# Recognition of YoeB by a nanobody

The target was the putative mRNA interferase YoeB from Cruoricaptor ignavus: MGQYFIEYSKRAAKDLKSLSTSSSPAIKKKIENLLEELENHPRKGIGSPERLKYYNGEIYSRTINKKDRLVYEILESEKVIIVVQFLGHYDDK

The starting nanobody, numbered sequentially along its chain: QVQLVESGGGLVQVGGSLRLSCVVSGLAFSISNVGWYRQAPGKRREMVADITSDGSTDYAGSVKGRFTISRDNAKKTSYLQMNNVKPEDTGVYYCRLTLLFEYWGQGTQVTVSS

Predicted complex (target, then binder):
Amino acid sequence: MGQYFIEYSKRAAKDLKSLSTSSSPAIKKKIENLLEELENHPRKGIGSPERLKYYNGEIYSRTINKKDRLVYEILESEKVIIVVQFLGHYDDK
Amino acid sequence: QVQLVESGGGLVQVGGSLRLSCVVSGLAFSISNVGWYRQAPGKRREMVADITSDGSTDYAGSVKGRFTISRDNAKKTSYLQMNNVKPEDTGVYYCRLTLLFEYWGQGTQVTVSS
């Protein structure tokens, strides 16, 4: 009970389409595991979850690989996770 | 580990109704697409219905108007409501789940008797 539901930003949807065709099976599986964790426990787990403190809202980042980080916002009252991106580093400046 | 478990199959009389369930674990169900497929003995596995993560549905022409696919994201379950069943609906029904990979259940048998 109390599960979260995932929604993608426009950027995240574009990133995911690119990943589906270009990434190794190992990276794809890590992404599936990360997304499954977001639905169940969005604040802990694999990929070294890190709260991004300079933004409004509850925003985390998790490592996918050296180049790419999963970035997402938790909308706790709606039980929704907005995935912001899968590719690149988050520009926090 | 991703698991898909179909249930609800069995014997049903022509014109009757049956509801199949597919329970999913180990994958982010709310953003996955779900399909139901069937295979009669000696035939290829064929698409019956699918439902996207945003709720859009599609049906094979042979079942349109008689079958309804649905999903309950809170229960991580997809349903296939089969109404007005016909002998040609006999077969093993499989749940298919896709996100970045494709996953299949082991199937549930539906047998339509006259």

All structures and outcomes here come from computation, with predicted interface quality standing in for measured affinity.

## CDR3 and the helical face

The first variant was Gly26Asn/Leu100Phe. In the binder's CDR1, Gly26 only grazed the target's Glu36. In CDR3, Leu100 rested among the target's Leu16, Ser20, Lys28, Ile31 and Glu32, and its backbone hydrogen-bonded to Glu32. The variant scored far below the starting design, which remained the incumbent. No reliable pose emerged. A rigid ring may fit poorly in this largely hydrophobic patch, although the loss of a flexible glycine could also have been responsible.

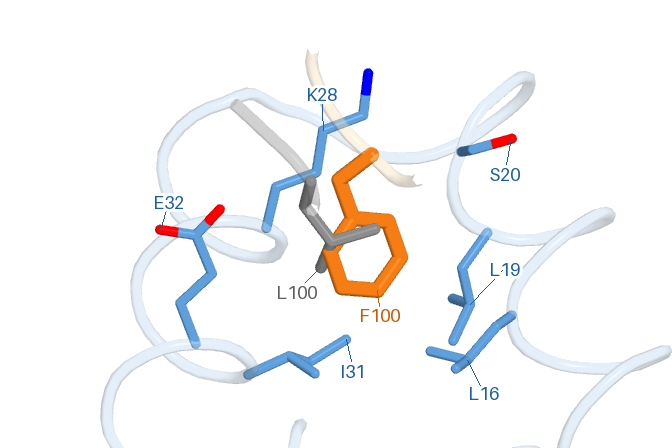
Leu100Phe beside target Leu16, Leu19, Ser20, Lys28, Ile31 and Glu32, with the old side chain in gray, the new in orange and the target in blue. Each close-up shows one of several predicted models, with close polar atoms joined by dashes; only those that persist from model to model count as bonds in the text.

In Ile31Pro/Tyr103His, the binder's Ile31 (CDR1) had touched the target's Ile6, Tyr8 and Leu35, while Tyr103 (CDR3) had lain against Glu32 and hydrogen-bonded to it and to Lys29. This variant outperformed the start in silico and became the incumbent. Pro31 kept Ile6 and Tyr8 but released Leu35, which the binder's Leu99 now reached. His103 retained only the hydrogen bond to Glu32. Proline may have stiffened CDR1 in a useful shape, though the two mutations were not tested apart.

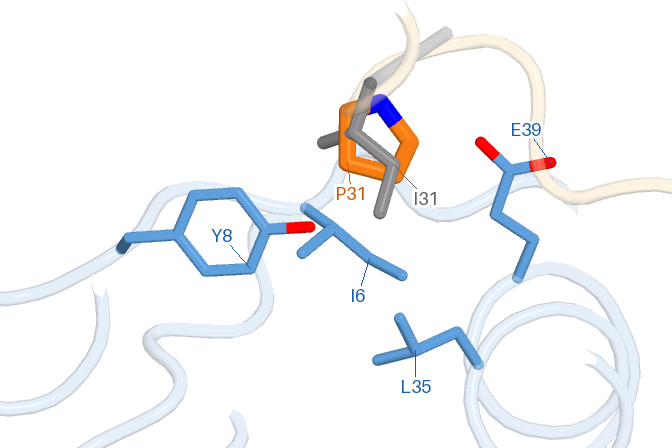
Ile31Pro with target Ile6, Tyr8, Leu35 and Glu39.

Leu99Arg/Phe101Tyr altered two CDR3 residues. Leu99 had leaned on the target's Glu32 and Leu35. Phe101 had covered the target's Pro25, Lys28, Lys29 and Glu32, with a backbone hydrogen bond to Glu32. The pair scored far below the incumbent, and its placement was uncertain. Both mutations added polarity where the binder had met hydrocarbon, and a charge beside Leu35 was plausibly costly despite the acidic neighbor.

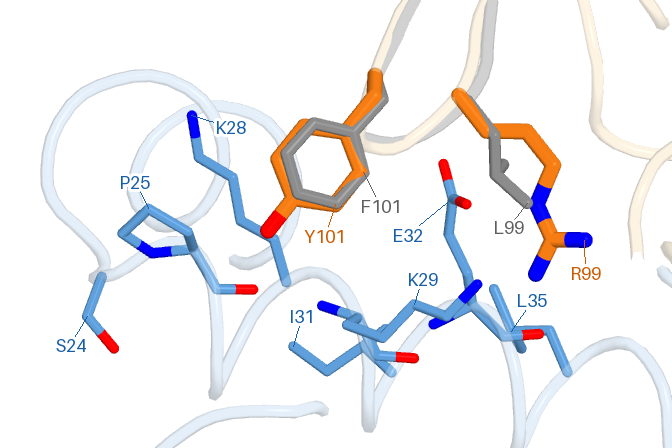
Leu99Arg/Phe101Tyr, overlaid on the incumbent's pose, near target Pro25, Lys28, Lys29, Glu32 and Leu35.

Leu99Glu/Phe101His replaced the same leucine on Leu35 and the same ring on Pro25 and the lysines. It underperformed in silico by a wide margin. Glu99 hydrogen-bonded to the target's Tyr8 and touched Leu16, while His101 touched Lys28 and hydrogen-bonded to Glu32. However, the backbone bonds from binder positions 100 and 101 to Glu32 were gone, as was the packing of Leu100 against it. Repulsion between the glutamates may have dislodged the loop.

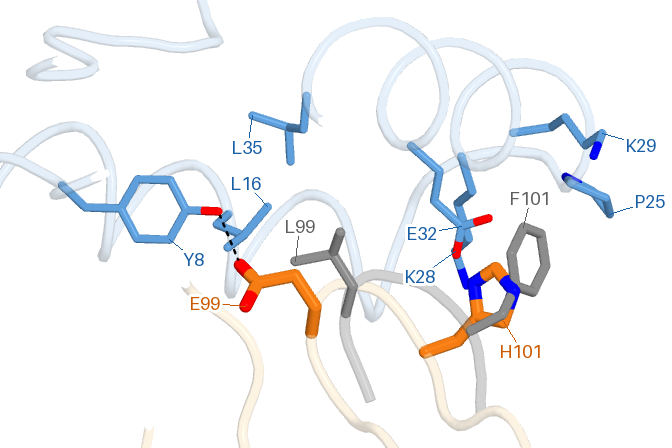
Leu99Glu/Phe101His with target Tyr8, Leu16, Lys28, Glu32 and Leu35.

Leu27Phe/Phe101His paired that histidine with a change in CDR1, where Leu27 had touched the target's Glu32. The result fell far below the incumbent. Phe27 kept that contact and added a backbone hydrogen bond to Glu36, but the binder's Ala28 left Glu39. His101 engaged only Glu32, abandoning Pro25 and both lysines. The extra hydrogen bonds apparently did not repay the lost nonpolar cover.

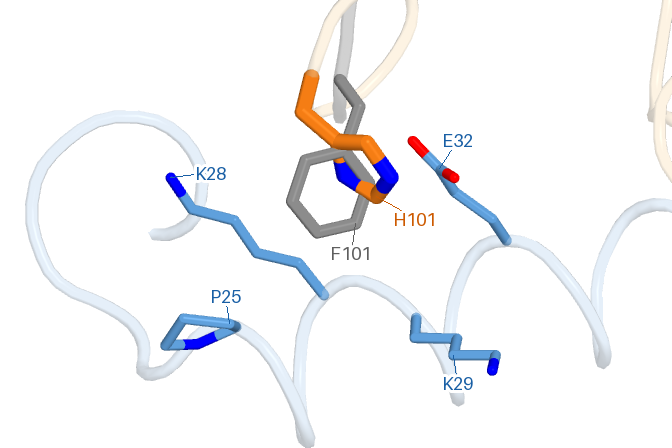
Phe101His with target Pro25, Lys28, Lys29 and Glu32.

Leu100Met/His103Tyr changed the leucine in the patch around the target's Leu16 and Ile31, and reverted the histidine that hydrogen-bonded to Glu32. It scored above the incumbent and took its place. Met100 preserved the leucine's contacts and also reached the target's Leu19, while Tyr103 again lay against Glu32 as well as bonding to it. In CDR1, Ala28 gained the target's Glu36, and the Pro31 backbone hydrogen-bonded to Tyr8. A longer, unbranched chain probably filled the patch better, though the restored tyrosine may have contributed.

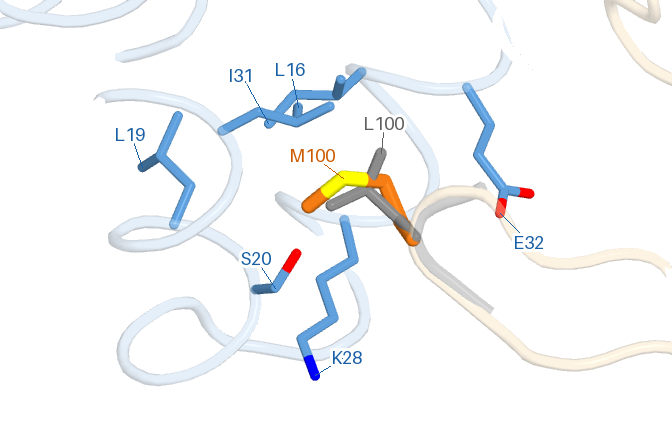
Leu100Met with target Leu16, Leu19, Ser20, Lys28, Ile31 and Glu32.

## CDR1, the strand and Glu39

Ser30His/Met100Ala involved both loops. The binder's Ser30 had sat against the target's Phe5, hydrogen-bonded to the backbone of Ile6, and held Glu39 through both side chain and backbone. Met100 had extended to Leu16 and Leu19. The variant scored far below the incumbent, which now carried Pro31 and Met100. No dependable complex was predicted. Histidine may have crowded the serine's site, and alanine would have left the hydrophobic patch mostly empty.

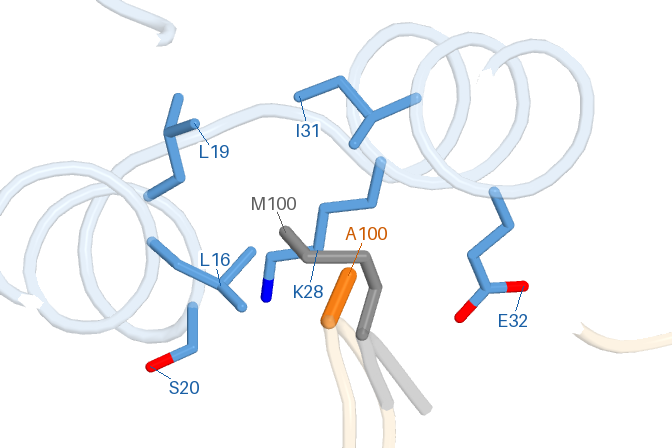
Met100Ala with target Leu16, Leu19, Ser20, Lys28, Ile31 and Glu32.

Gly26Ala/Ser30Arg changed the glycine at the edge of Glu36 and the serine linking Ile6 to Glu39. In silico, it underperformed badly. Ala26 remained marginal, and Arg30 merely touched the target's Phe5, forming no salt bridge with Glu39. The binder also lost the bond from Pro31 to Tyr8 and a contact between framework Ala74 and Phe5. The site seemed to need a short hydrogen-bonding group more than a complementary charge.

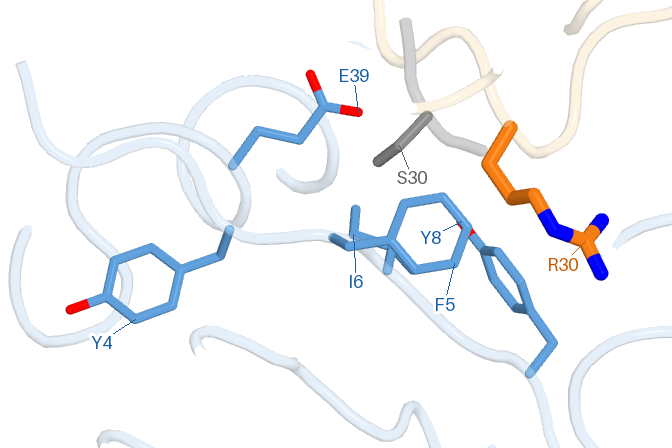
Ser30Arg with target Phe5, Ile6, Tyr8 and Glu39.

In Ala28Ile/Leu99Val, the binder's Ala28 had nestled against the target's Leu35, Glu36 and Glu39, and Leu99 against Glu32 and Leu35. This combination scored far lower than the incumbent. Ile28 kept only Leu35, and Val99 made just glancing contacts. The backbone bond from the binder's Phe29 to Glu39 disappeared, along with the Ala74 contact on Phe5. Both mutations preserved hydrophobicity, so shape was the likely problem: too much bulk at one site, too little reach at the other, or both.

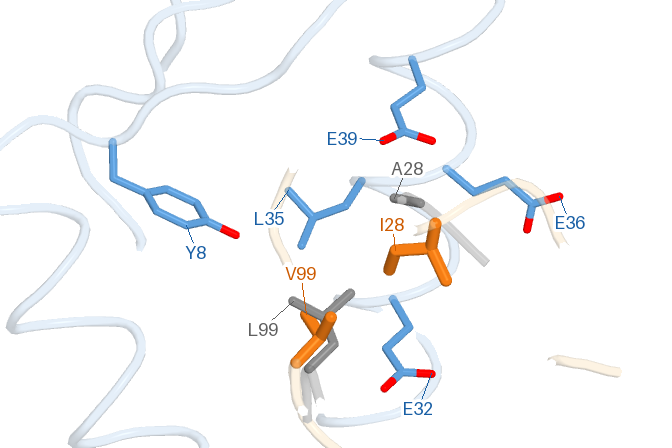
Ala28Ile/Leu99Val with target Tyr8, Glu32, Leu35, Glu36 and Glu39.

Gly26Ser/Ser30Thr gave a side chain to the glycine near Glu36 and a methyl group to the serine bonded to Ile6 and Glu39. The variant landed far below the incumbent and had no well-defined pose. Threonine retains a hydroxyl, but its branch may have prevented the required orientation. The change at position 26 could equally have disturbed the loop.

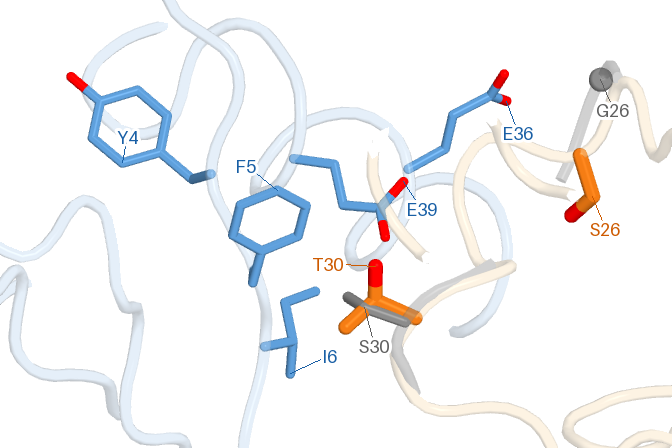
Gly26Ser/Ser30Thr, overlaid on the incumbent's pose, near target Phe5, Ile6, Glu36 and Glu39.

Gly26Ala/Ser30Lys again replaced the peripheral glycine and the serine between the target's strand and Glu39. It underperformed the incumbent heavily in silico. Ala26 still only brushed Glu36. Lys30 formed a salt bridge with the target's Glu7, but the serine's contacts were lost, Ala28 left Glu36 and Glu39, and Phe29 no longer bonded to Glu39. One ion pair seemed a poor exchange for a close-fitting network.

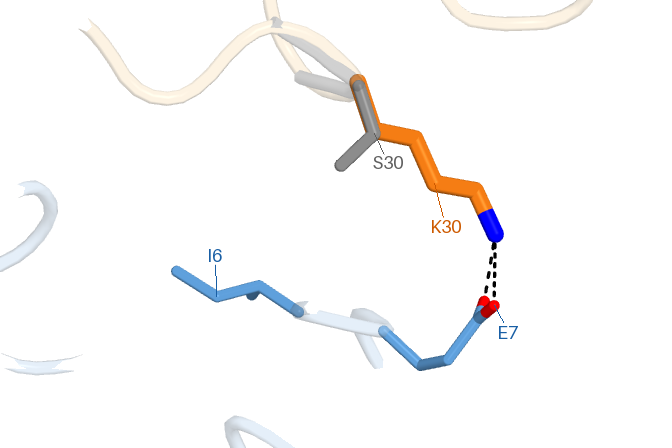
Ser30Lys near target Ile6 and Glu7, with the incumbent overlaid on the variant's pose.

Ser30Ala/Tyr103Gln removed the hydroxyl that bonded to Ile6 and Glu39, together with the ring that lay against Glu32. Its score was far below the incumbent's, and the binder could not be placed with confidence. Alanine could hardly have crowded the site, which suggested that smallness alone was insufficient at position 30, although the missing ring offered another explanation.

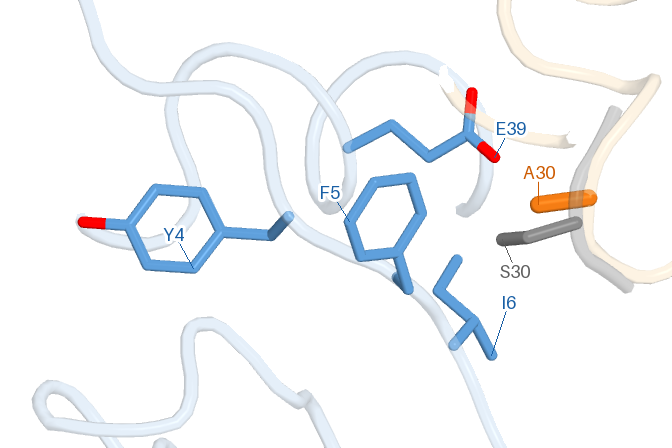
Ser30Ala, overlaid on the incumbent's pose, near target Tyr4, Phe5, Ile6 and Glu39.

## The loops around Glu32 and Leu35

In Phe29Leu/Met100Val, the binder's Phe29 had engaged the target only through its backbone bond to Glu39, whereas Met100 had spanned the hydrophobic patch. The variant underperformed greatly in silico. Val100 kept the target's Lys28, Ile31 and Glu32 but fell short of Leu16, Leu19 and Ser20. Leu29 scarcely met Glu39, and a salt bridge from framework Lys76 to that glutamate was lost. Valine was probably too short, and the Phe29 ring may have supported CDR1 from within.

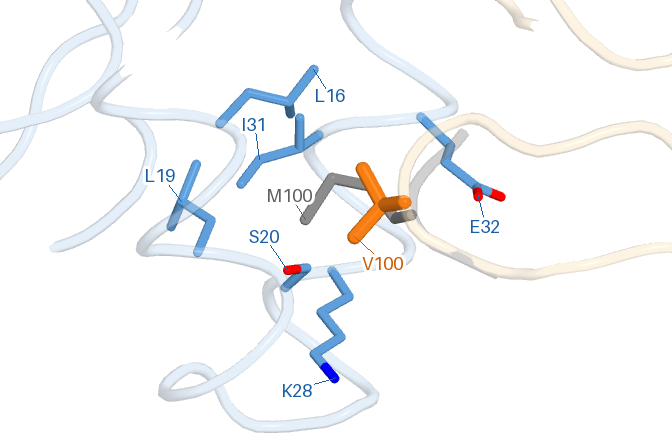
Met100Val with target Leu16, Leu19, Ser20, Lys28, Ile31 and Glu32.

Ser30Ile/Phe101Gly exchanged the serine bonded to Ile6 and Glu39 and the ring covering Pro25, Lys28 and Lys29. It scored far below the incumbent, with no trustworthy pose. Isoleucine cannot supply the serine's side-chain hydrogen bonds, and glycine offers no comparable cover, so each loop may have lost an anchor.

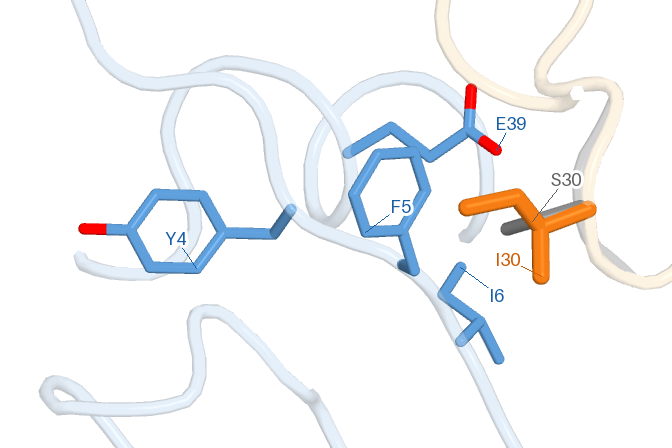
Ser30Ile, overlaid on the incumbent's pose, near target Tyr4, Phe5, Ile6 and Glu39.

Leu99Tyr/Tyr103Met altered two CDR3 residues that touched the target's Glu32, the leucine also meeting Leu35 and the tyrosine providing a hydrogen bond. The incumbent outperformed this variant in silico by a large margin. Without a reliable pose, the cause remained uncertain. A ring may have been too bulky at position 99, and methionine could not reproduce the tyrosine's hydrogen bond.

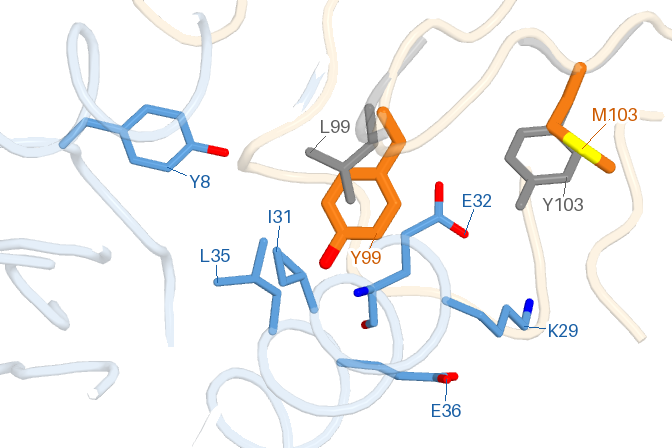
Leu99Tyr/Tyr103Met, overlaid on the incumbent's pose, near target Tyr8, Lys29, Glu32 and Leu35.

Leu27Tyr/Ala28Asn changed neighbors in CDR1 that had rested on Glu32 and on Leu35, Glu36 and Glu39, respectively. It scored far below the incumbent. The binder shifted, leaving both new residues in only faint contact. Although Leu99 gained the target's Leu16, Phe29 lost its bond to Glu39, and Ser30 lost Phe5 and the Ile6 backbone. Larger side chains probably kept CDR1 from lying close to the helix.

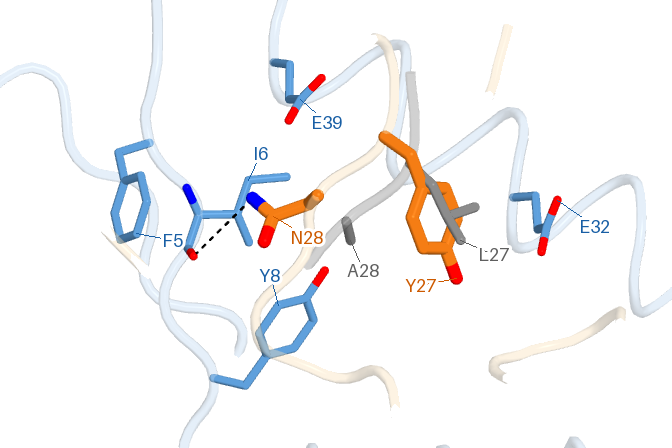
Leu27Tyr/Ala28Asn near target Phe5, Ile6, Tyr8, Glu32 and Glu39, with the incumbent overlaid on the variant's pose.

Gly26Arg/Phe101Tyr replaced the glycine bordering Glu36 and added a hydroxyl to the ring over Pro25 and the lysines. The variant scored below the incumbent, plainly but not drastically. Arg26 only grazed Glu36. Tyr101 hydrogen-bonded to the Pro25 backbone and kept Lys28 and the backbone bond to Glu32, but no longer packed against Pro25, Lys29 or Glu32. The hydroxyl may have repositioned the ring. This milder loss suggested that the other mutations had contributed substantially to the earlier large losses involving Gly26 or Phe101Tyr.

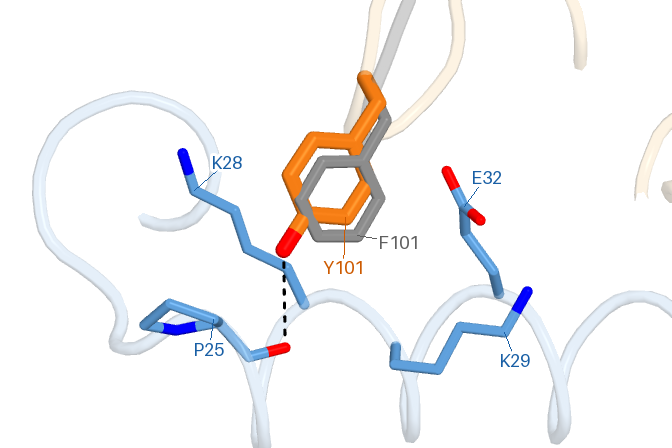
Phe101Tyr with target Pro25, Lys28, Lys29 and Glu32.

Pro31Leu/Phe101Leu substituted the proline that touched Ile6 and Tyr8 and bonded to the latter, along with the ring that reached Pro25. It underperformed severely in silico. Leu31 added the target's Leu35, and Tyr103 regained its bond to Lys29, but Leu101 missed Pro25. CDR1 lost the bonds from Pro31 to Tyr8, Phe29 to Glu39 and Ser30 to Ile6, and Ala28 left Glu39. These losses fitted the idea that proline organized the loop.

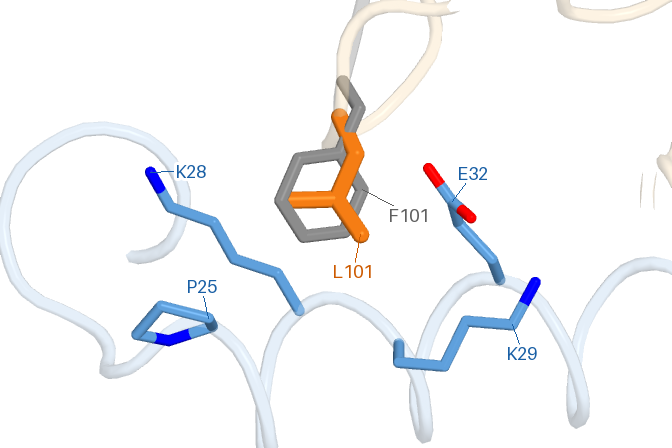
Phe101Leu with target Pro25, Lys28, Lys29 and Glu32.

Leu27Thr/Leu99Trp changed two leucines that leaned on the target's Glu32, the second also touching Leu35. The variant scored far below the incumbent and yielded no credible pose. Tryptophan may have overfilled the space beside Leu35, while threonine offered less nonpolar surface to Glu32.

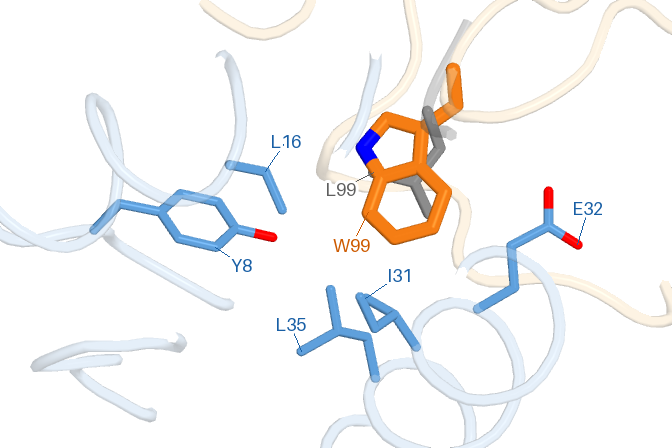
Leu99Trp with target Tyr8, Leu16, Ile31, Glu32 and Leu35.

## The interface as a whole

The best design was the incumbent established by Leu100Met/His103Tyr. Because position 103 had returned to tyrosine, it differed from the starting nanobody only by Ile31Pro/Leu100Met. It scored far above the start, and its interface was predicted with confidence.

Its sequence was: QVQLVESGGGLVQVGGSLRLSCVVSGLAFSPSNVGWYRQAPGKRREMVADITSDGSTDYAGSVKGRFTISRDNAKKTSYLQMNNVKPEDTGVYYCRLTLMFEYWGQGTQVTVSS

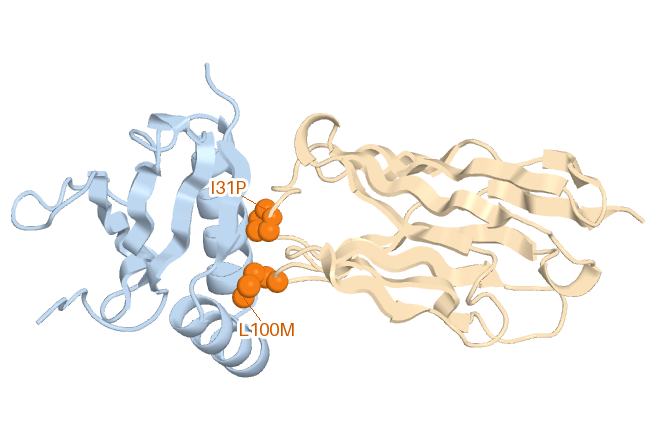
The final complex, with the target in pale blue, the binder in pale orange and the side chains that differ from the start as orange spheres.

The predictions favored a binder that held two of the target's glutamates and covered the nonpolar surface around them. Glu32 received hydrogen bonds from the backbones of binder residues 100 and 101 and from Tyr103. Glu39 was held by the Phe29 backbone, Ser30 and framework Lys76. Since mutations came in pairs, the preferences at individual positions remained inferences.

In CDR3, the favored residues were a long, flexible methionine at 100 to reach the target's Leu16 and Leu19, phenylalanine at 101 to cover Pro25 and the lysine stems, and leucine at 99 against Leu35. Position 103 suited a ring able to hydrogen-bond, either tyrosine or histidine. In CDR1, the predictions favored a small alanine at 28, serine at 30 to link the Ile6 backbone to Glu39, and proline at 31 against Ile6 and Tyr8, with Gly26, Leu27 and Phe29 left in place.

They disfavored replacing Ser30, enlarging Ala28, putting charged, aromatic or shorter residues at 99, shortening or adding a ring at 100, and making 101 smaller or more polar. New hydrogen bonds and salt bridges did not improve the predicted interface when they came at the expense of existing packing and backbone contacts.